# Shaping a nanobody against a helix-turn-helix protein

The target is a helix-turn-helix protein from the Terrabacteria group, or possibly one domain of it.

Target sequence: MNAIELKCRREALGLSRDALADTLGVAEKSITRWEFGKNPPRDWSWIDSAMTRLEDYRERLVEELIAETLRVHEQAGAALMLTYASRGSFYRWLPEMEEPDMGDGIEVIPVELHRAATAEAARRLRVSHGLHAVIEAVPTPQEREGAGS

Starting nanobody (VHH) sequence: DVQLVESGGGLVQAGGSLRLSCAASGFESLGAIMYWGRQAPGKGREWVSDIIVRTGKTYYASSVKGRFTISRDNAKNTLYLQMNNLKPEDTALYYCVKIEPTLTVLTDVWGQGTQVTVSS

Folding the sequences together gives this model.
Amino acid sequence: MNAIELKCRREALGLSRDALADTLGVAEKSITRWEFGKNPPRDWSWIDSAMTRLEDYRERLVEELIAETLRVHEQAGAALMLTYASRGSFYRWLPEMEEPDMGDGIEVIPVELHRAATAEAARRLRVSHGLHAVIEAVPTPQEREGAGS
Amino acid sequence: DVQLVESGGGLVQAGGSLRLSCAASGFESLGAIMYWGRQAPGKGREWVSDIIVRTGKTYYASSVKGRFTISRDNAKNTLYLQMNNLKPEDTALYYCVKIEPTLTVLTDVWGQGTQVTVSS
């Protein structure tokens, strides 16, 4: 793997450099340096492995979103997918994403990955199934009460 | 037959304490997040506190931080709110809410509430 390949894979996952840095447990400037070709990492193999596991996870999430949306639509006529507007909301609702069982080199699953997977699932449902699903953000308890009553 | 039932409300003097309970019954268990809200007469609903059931992490509104403590007993499917140093402005109907999101559905269950009245 090389600098431009890392950049392509990161962007394809919908990740900012900050989000990938958090995911890999490195400084954001390390991602920047690696992608610009200055001060390459000593070993690309662990980065390639981590990226591959993230890509596999994202594809499984997309497939789960599609399958579950079709199942609920068949049973109830609804077409809704839920995601998260912020990192804080994401980890509050899904705390396992701050300690994922993803192997070495993946410290967290970033909310940007979940949003990108949700958008791709919605695109596939529209194109391949003719189903226009709505995407909504899960509100925090504070946001639910703050929306008025 | 699924419900949340609050108890432990009542009349208390300012500076006093109460412990509220929220019991899940039927097929209900404590959800992914449990929270307490309150509604004073003629006012909108206010978020008070929530707990992430799996991790035990807790969050509090600034108006109650340091005075109120949320907790749960998973074995009894019961949520608690310990309220200390109560003030007249804490007077409200207190209710618990269970929230359980999936990939495609947000479900919630609301209790009917228990009245807390703090006299000066």

The site is mostly helical, with a short strand and some loop residues. The target offers nonpolar surface at Leu65, Leu82, Trp93 and Pro141, among charged side chains such as Glu68, Arg92, Arg144 and Glu145. Numbering runs sequentially along each chain and follows no antibody scheme.

Every structure, gain, loss and tie described here is a computational estimate rather than a measurement. Each candidate is compared with the incumbent, the best design so far, beginning with the starting nanobody.

## Candidate 1: T104N

Can the T104N variant out-bind the incumbent?

Result: No, it is predicted to fall far short.

Thr104, in the binder's CDR3, rests against target Glu68 and Thr69. With asparagine there, the nanobody has no reliable modelled placement. Asparagine is also polar but lacks threonine's methyl group and branching near the backbone, so shape may matter against this helix.

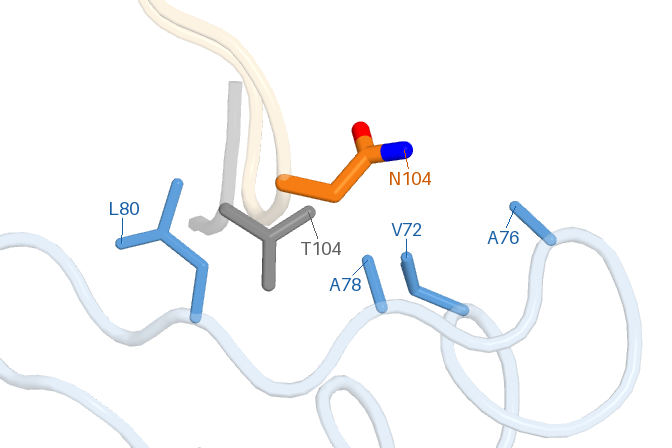
T104N near target Val72, Ala76, Ala78 and Leu80, with the old binder overlaid on the new pose, the old side chain gray, the new one orange and target residues blue. Here and below, any dashes link polar atoms that lie close in one sampled model; the text counts only contacts that most of the models share.

## Candidate 2: I99R

We need a binder at least as good as the incumbent. Does I99R clear that bar?

Result: No, it misses by a wide predicted margin.

Ile99 in CDR3 lies against target Trp93 and Arg144. The arginine variant yields no trustworthy pose. A long, positive side chain could crowd this spot and repel the target's Arg144.

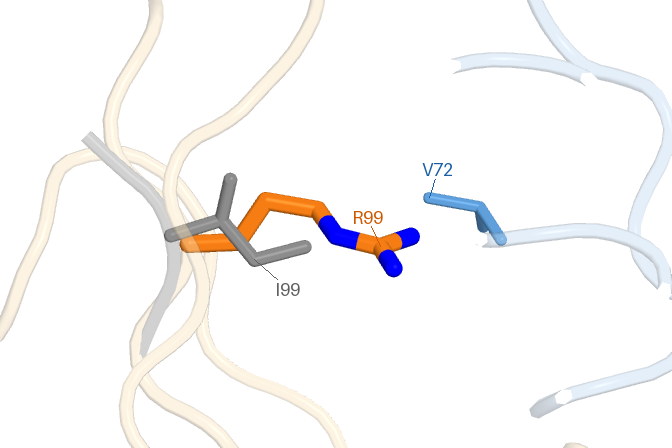
I99R near target Val72, with the old binder overlaid on the new pose.

## Candidate 3: K57R

If we introduce K57R, should we expect the binder to improve?

Result: No, expect no meaningful change.

Lys57 in CDR2 has no lasting contact with the target, whereas arginine forms a salt bridge to target Glu98. The attraction may only repay the cost of ordering a flexible side chain and displacing water. The binder keeps Lys57.

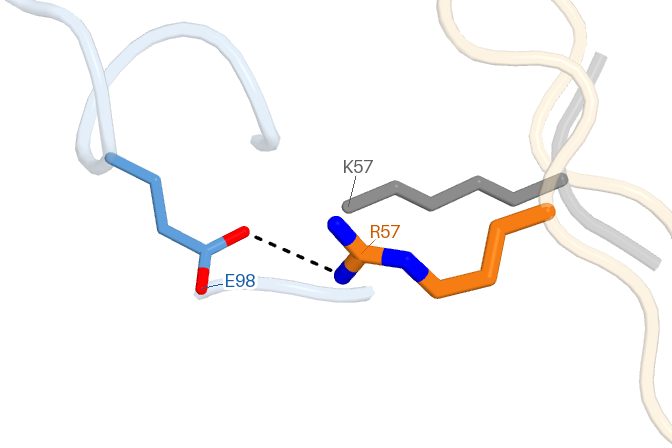
K57R with target Glu98.

## Candidate 4: I33L

Rank I33L against the incumbent: which binds the target more strongly?

Result: Neither; they are predicted to be equivalent.

Ile33 in CDR1 sits against target Arg92 and Trp93. Leucine preserves those contacts and also reaches target Pro141. These hydrophobic side chains are the same size and apparently fill the space about equally well. Ile33 stays.

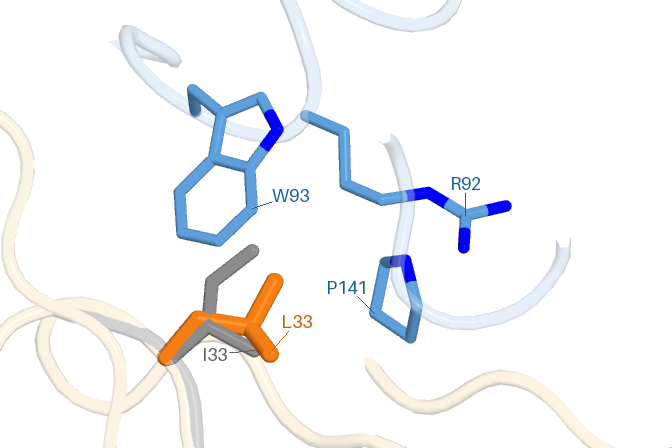
I33L with target Arg92, Trp93 and Pro141.

## Candidate 5: Y35L

Would Y35L be a gain or a loss for binding?

Result: A large predicted loss.

Tyr35 in CDR1 presses against target Pro141 and Glu145 and hydrogen-bonds to that glutamate. With leucine, the arrangement of the complex becomes uncertain. Leucine has neither the aromatic ring nor the hydroxyl, and this substitution cannot tell us which matters more.

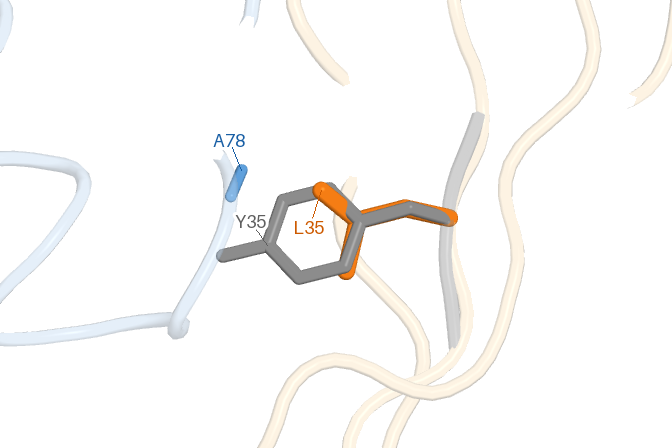
Y35L near target Ala78, with the old binder overlaid on the new pose.

## Candidate 6: L103I

Does L103I make the binder–target association less stable?

Result: Yes, the modelled association is less stable.

Leu103 in CDR3 nestles against target Glu64 and Leu65, and its backbone hydrogen-bonds to that of target Leu82. Isoleucine instead meets target Leu61, Phe90, Met97 and His114, with a backbone hydrogen bond to His114.

Other binder residues shift too. Thr104 trades target Thr69 for Glu64 and Leu65, Val105 gains target Glu68, Ile33 loses target Arg92, and Thr55 loses target Pro95. Branching closer to the backbone seems to seat the loop less favorably.

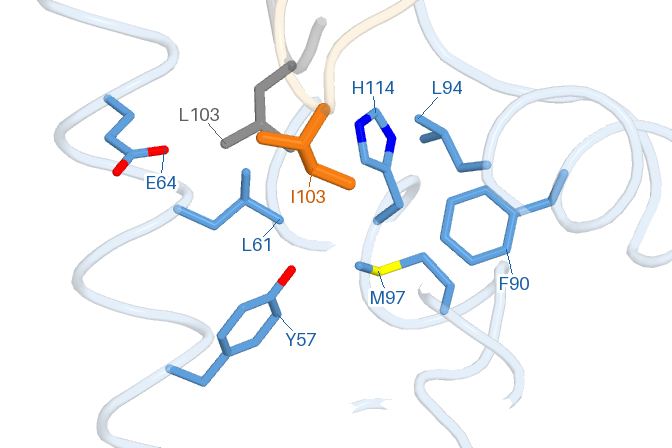
L103I among target residues including Leu61, Phe90, Met97 and His114, with the old binder overlaid on the new pose.

## Candidate 7: L103V

Can the L103V variant bind more tightly than the incumbent?

Result: No, its computed binding is weaker.

Valine keeps the backbone hydrogen bond to target Leu82 and the contact with Leu65, but exchanges target Glu64 for Glu68. Preserving that bond is evidently not enough. Valine is shorter than leucine and, like isoleucine, branches at the beta carbon, which may fit this helix less well.

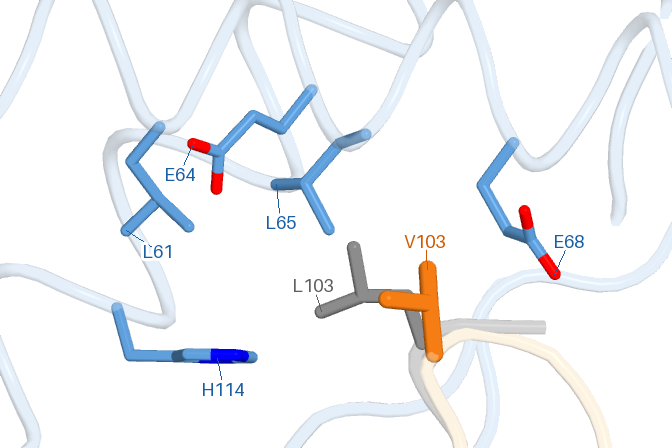
L103V with target Leu61, Glu64, Leu65, Glu68 and His114.

## Candidate 8: D108S

Does D108S give us a binder at least as good as the incumbent?

Result: No, it is expected to be far weaker.

Asp108 in CDR3 lies against target Arg144 and forms a salt bridge with it. The serine variant cannot be placed on the target with confidence. Serine is neutral and shorter, so loss of the charge pairing is the likely cause.

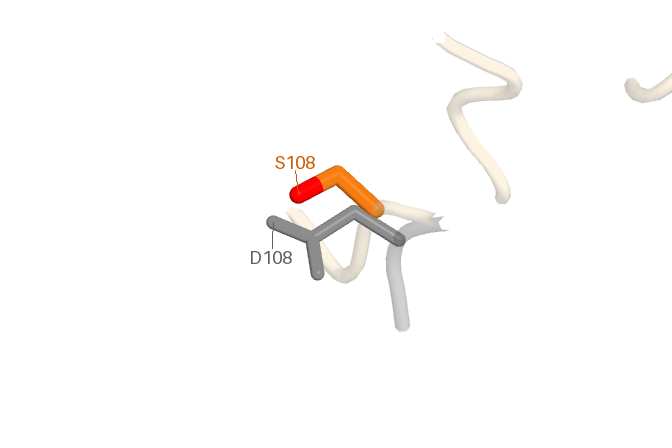
D108S with the old binder overlaid on the new pose and no target residue near enough to draw.

## Candidate 9: V105E

Should we expect an improvement if we introduce V105E?

Result: Yes, improvement is expected, and this candidate becomes the incumbent.

Val105 in CDR3 leans on target Val72, while glutamate only grazes target Val72 and Leu82. No new salt bridge or hydrogen bond appears, and the contacts do not explain the gain. Glu105 is carried forward.

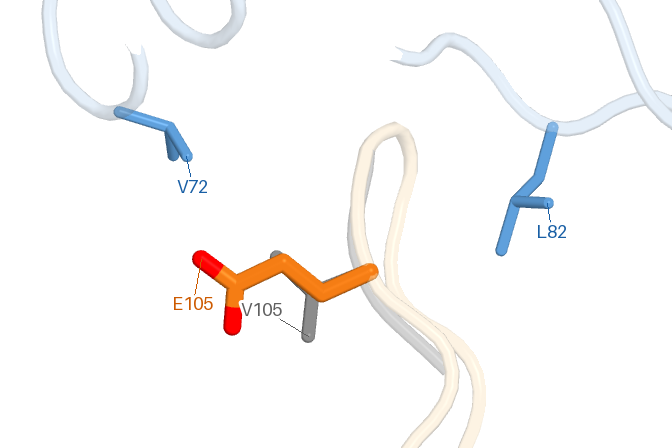
V105E with target Val72 and Leu82.

## Candidate 10: I33F

Which binds more strongly, the I33F variant or the incumbent?

Result: The incumbent, by a large predicted margin.

Binder Ile33 fits against target Arg92 and Trp93, but phenylalanine leaves the complex without a dependable pose. Since leucine is tolerated here, the trouble is probably the bulk and rigidity of the ring.

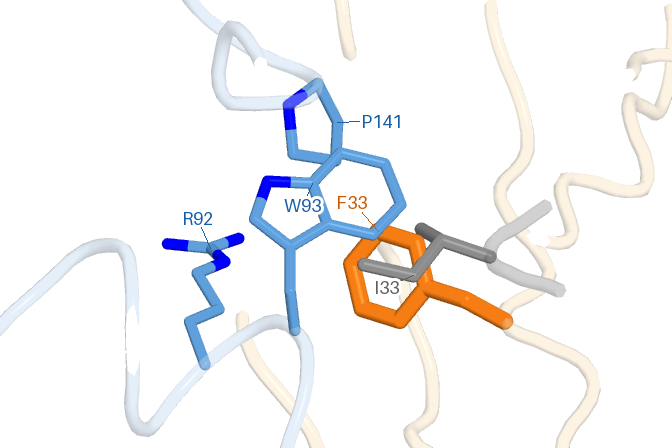
I33F with target Arg92, Trp93 and Pro141.

## Candidate 11: L103I

With Glu105 now in the binder, would L103I be a gain or a loss?

Result: A predicted loss.

This time isoleucine retains the backbone hydrogen bond to target Leu82. It touches target Leu65 and Glu68, where leucine touches Glu64 and Leu65. The pattern matches that of valine and supports the inference that beta-branched side chains suit this position poorly.

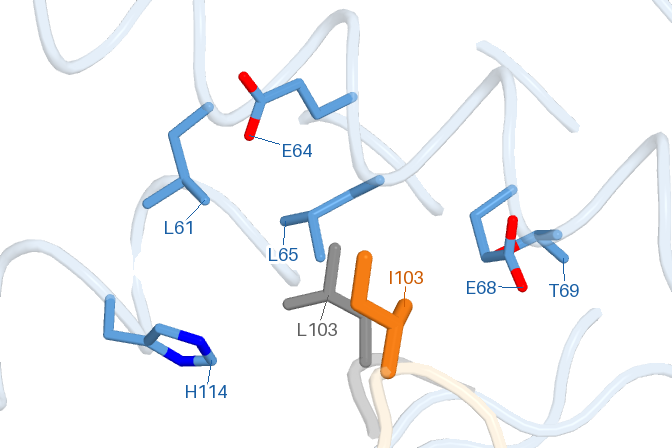
L103I with target Leu61, Glu64, Leu65, Glu68, Thr69 and His114.

## Candidate 12: K57R

Does K57R make the association less stable when the binder carries Glu105?

Result: No, computed stability is about the same.

Arginine again pairs with target Glu98, where lysine has no consistent partner. An extra salt bridge in a model need not mean a better design, and Lys57 remains.

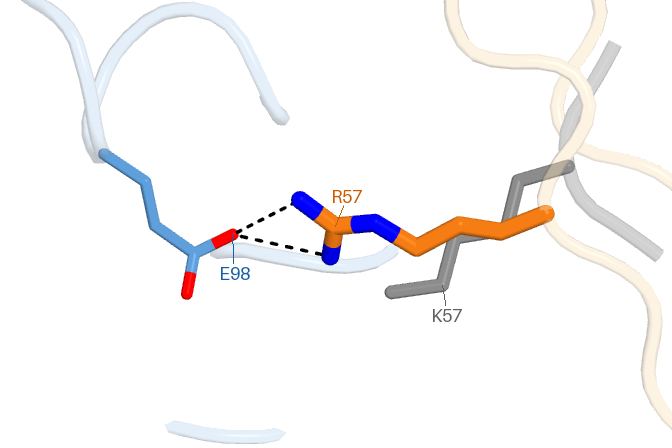
K57R beside target Glu98.

## Candidate 13: T102Y

Can the T102Y variant out-bind the incumbent?

Result: No, it is predicted to fall short.

Thr102 in CDR3 only brushes target Leu82, and tyrosine finds no persistent contact. Elsewhere, binder Ile33 gains target Pro141, while binder Leu106 loses target Pro139. The larger side chain may disturb the loop without adding useful packing of its own.

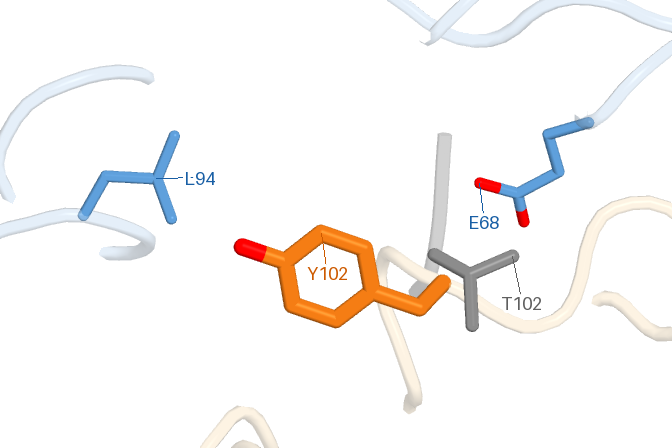
T102Y with target Glu68 and Leu94.

## Candidate 14: I99S

We need to match the incumbent at least. Does I99S clear that bar?

Result: Yes, and it is predicted to surpass it by far, becoming the new incumbent.

Binder Ile99 contacts target Trp93 and Arg144. Serine still touches Trp93 and now hydrogen-bonds to Arg144. Binder Leu106 also gains packing against target Trp93 and Val138, and binder Ile33 reaches target Pro141.

A small, neutral, polar residue plausibly gives the target's arginine a partner while letting neighbors settle closer. That reading also fits the poor showing of bulky, positive arginine here. Ser99 is carried forward with Glu105.

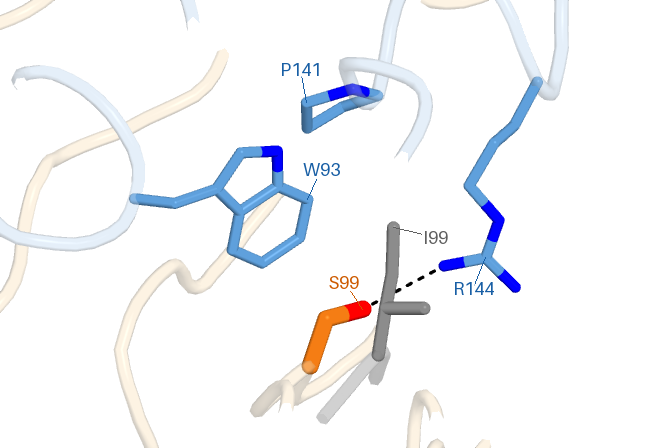
I99S with target Trp93, Pro141 and Arg144.

## Candidate 15: E105Y

If we introduce E105Y, should we expect the binder to improve?

Result: No, expect about the same binding.

In the incumbent, Glu105 just skims target Leu82, and tyrosine makes only glancing contact with target Val72 and Leu82. The tie suggests that negative charge is not essential at this position. Glu105 stays.

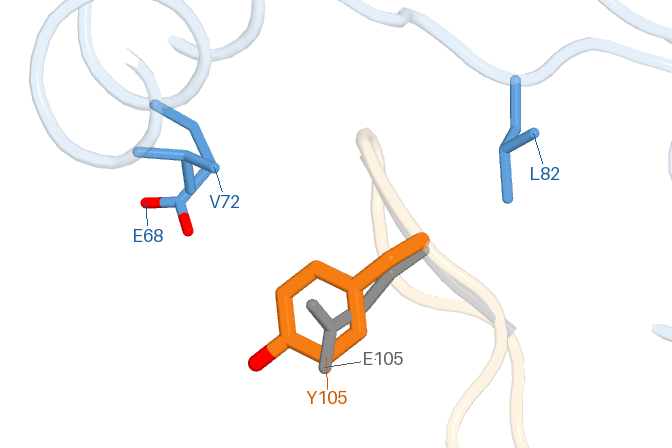
E105Y with target Glu68, Val72 and Leu82.

## The final design

The best design overall is I99S/V105E, which is predicted to bind far better than the starting nanobody and has a confidently modelled interface.

Final sequence: DVQLVESGGGLVQAGGSLRLSCAASGFESLGAIMYWGRQAPGKGREWVSDIIVRTGKTYYASSVKGRFTISRDNAKNTLYLQMNNLKPEDTALYYCVKSEPTLTELTDVWGQGTQVTVSS

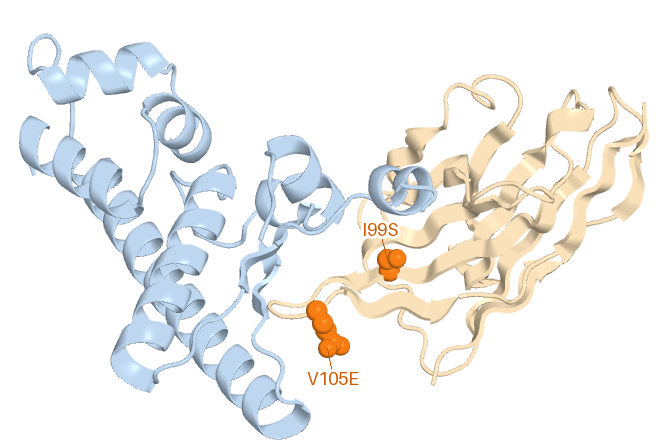
The final complex, with the target pale blue, the binder pale orange and the I99S/V105E side chains as orange spheres.

## What this target wants from a binder

The predictions favor polar partners for the target's Arg144 and Glu145. Arg144 takes a hydrogen bond from a small serine at binder position 99 and a salt bridge from binder Asp108. Glu145 takes a hydrogen bond from binder Tyr35, which also lies against target Pro141. Framework Arg45, Trp47 and Tyr95 meet Glu145 too, and binder Asp50 pairs with target Arg92, though no candidate tests these positions.

For packing, the models favor a medium aliphatic side chain, isoleucine or leucine, at binder position 33 against target Arg92 and Trp93. At position 103 they prefer leucine, resting on target Glu64 and Leu65 with its backbone bonded to Leu82, followed by threonine at 104 against target Glu68. Binder Pro101 and Leu106, also untested, cover target Trp93 and Val138. There is more freedom at binder position 105, where glutamate beats valine and tyrosine matches glutamate, and at 57, where lysine and arginine tie.

The substitutions to avoid, according to the predictions, are arginine at 99, phenylalanine at 33, leucine at 35, asparagine at 104 and serine at 108. Tyrosine at 102 and isoleucine or valine at 103 carry smaller but clear predicted costs.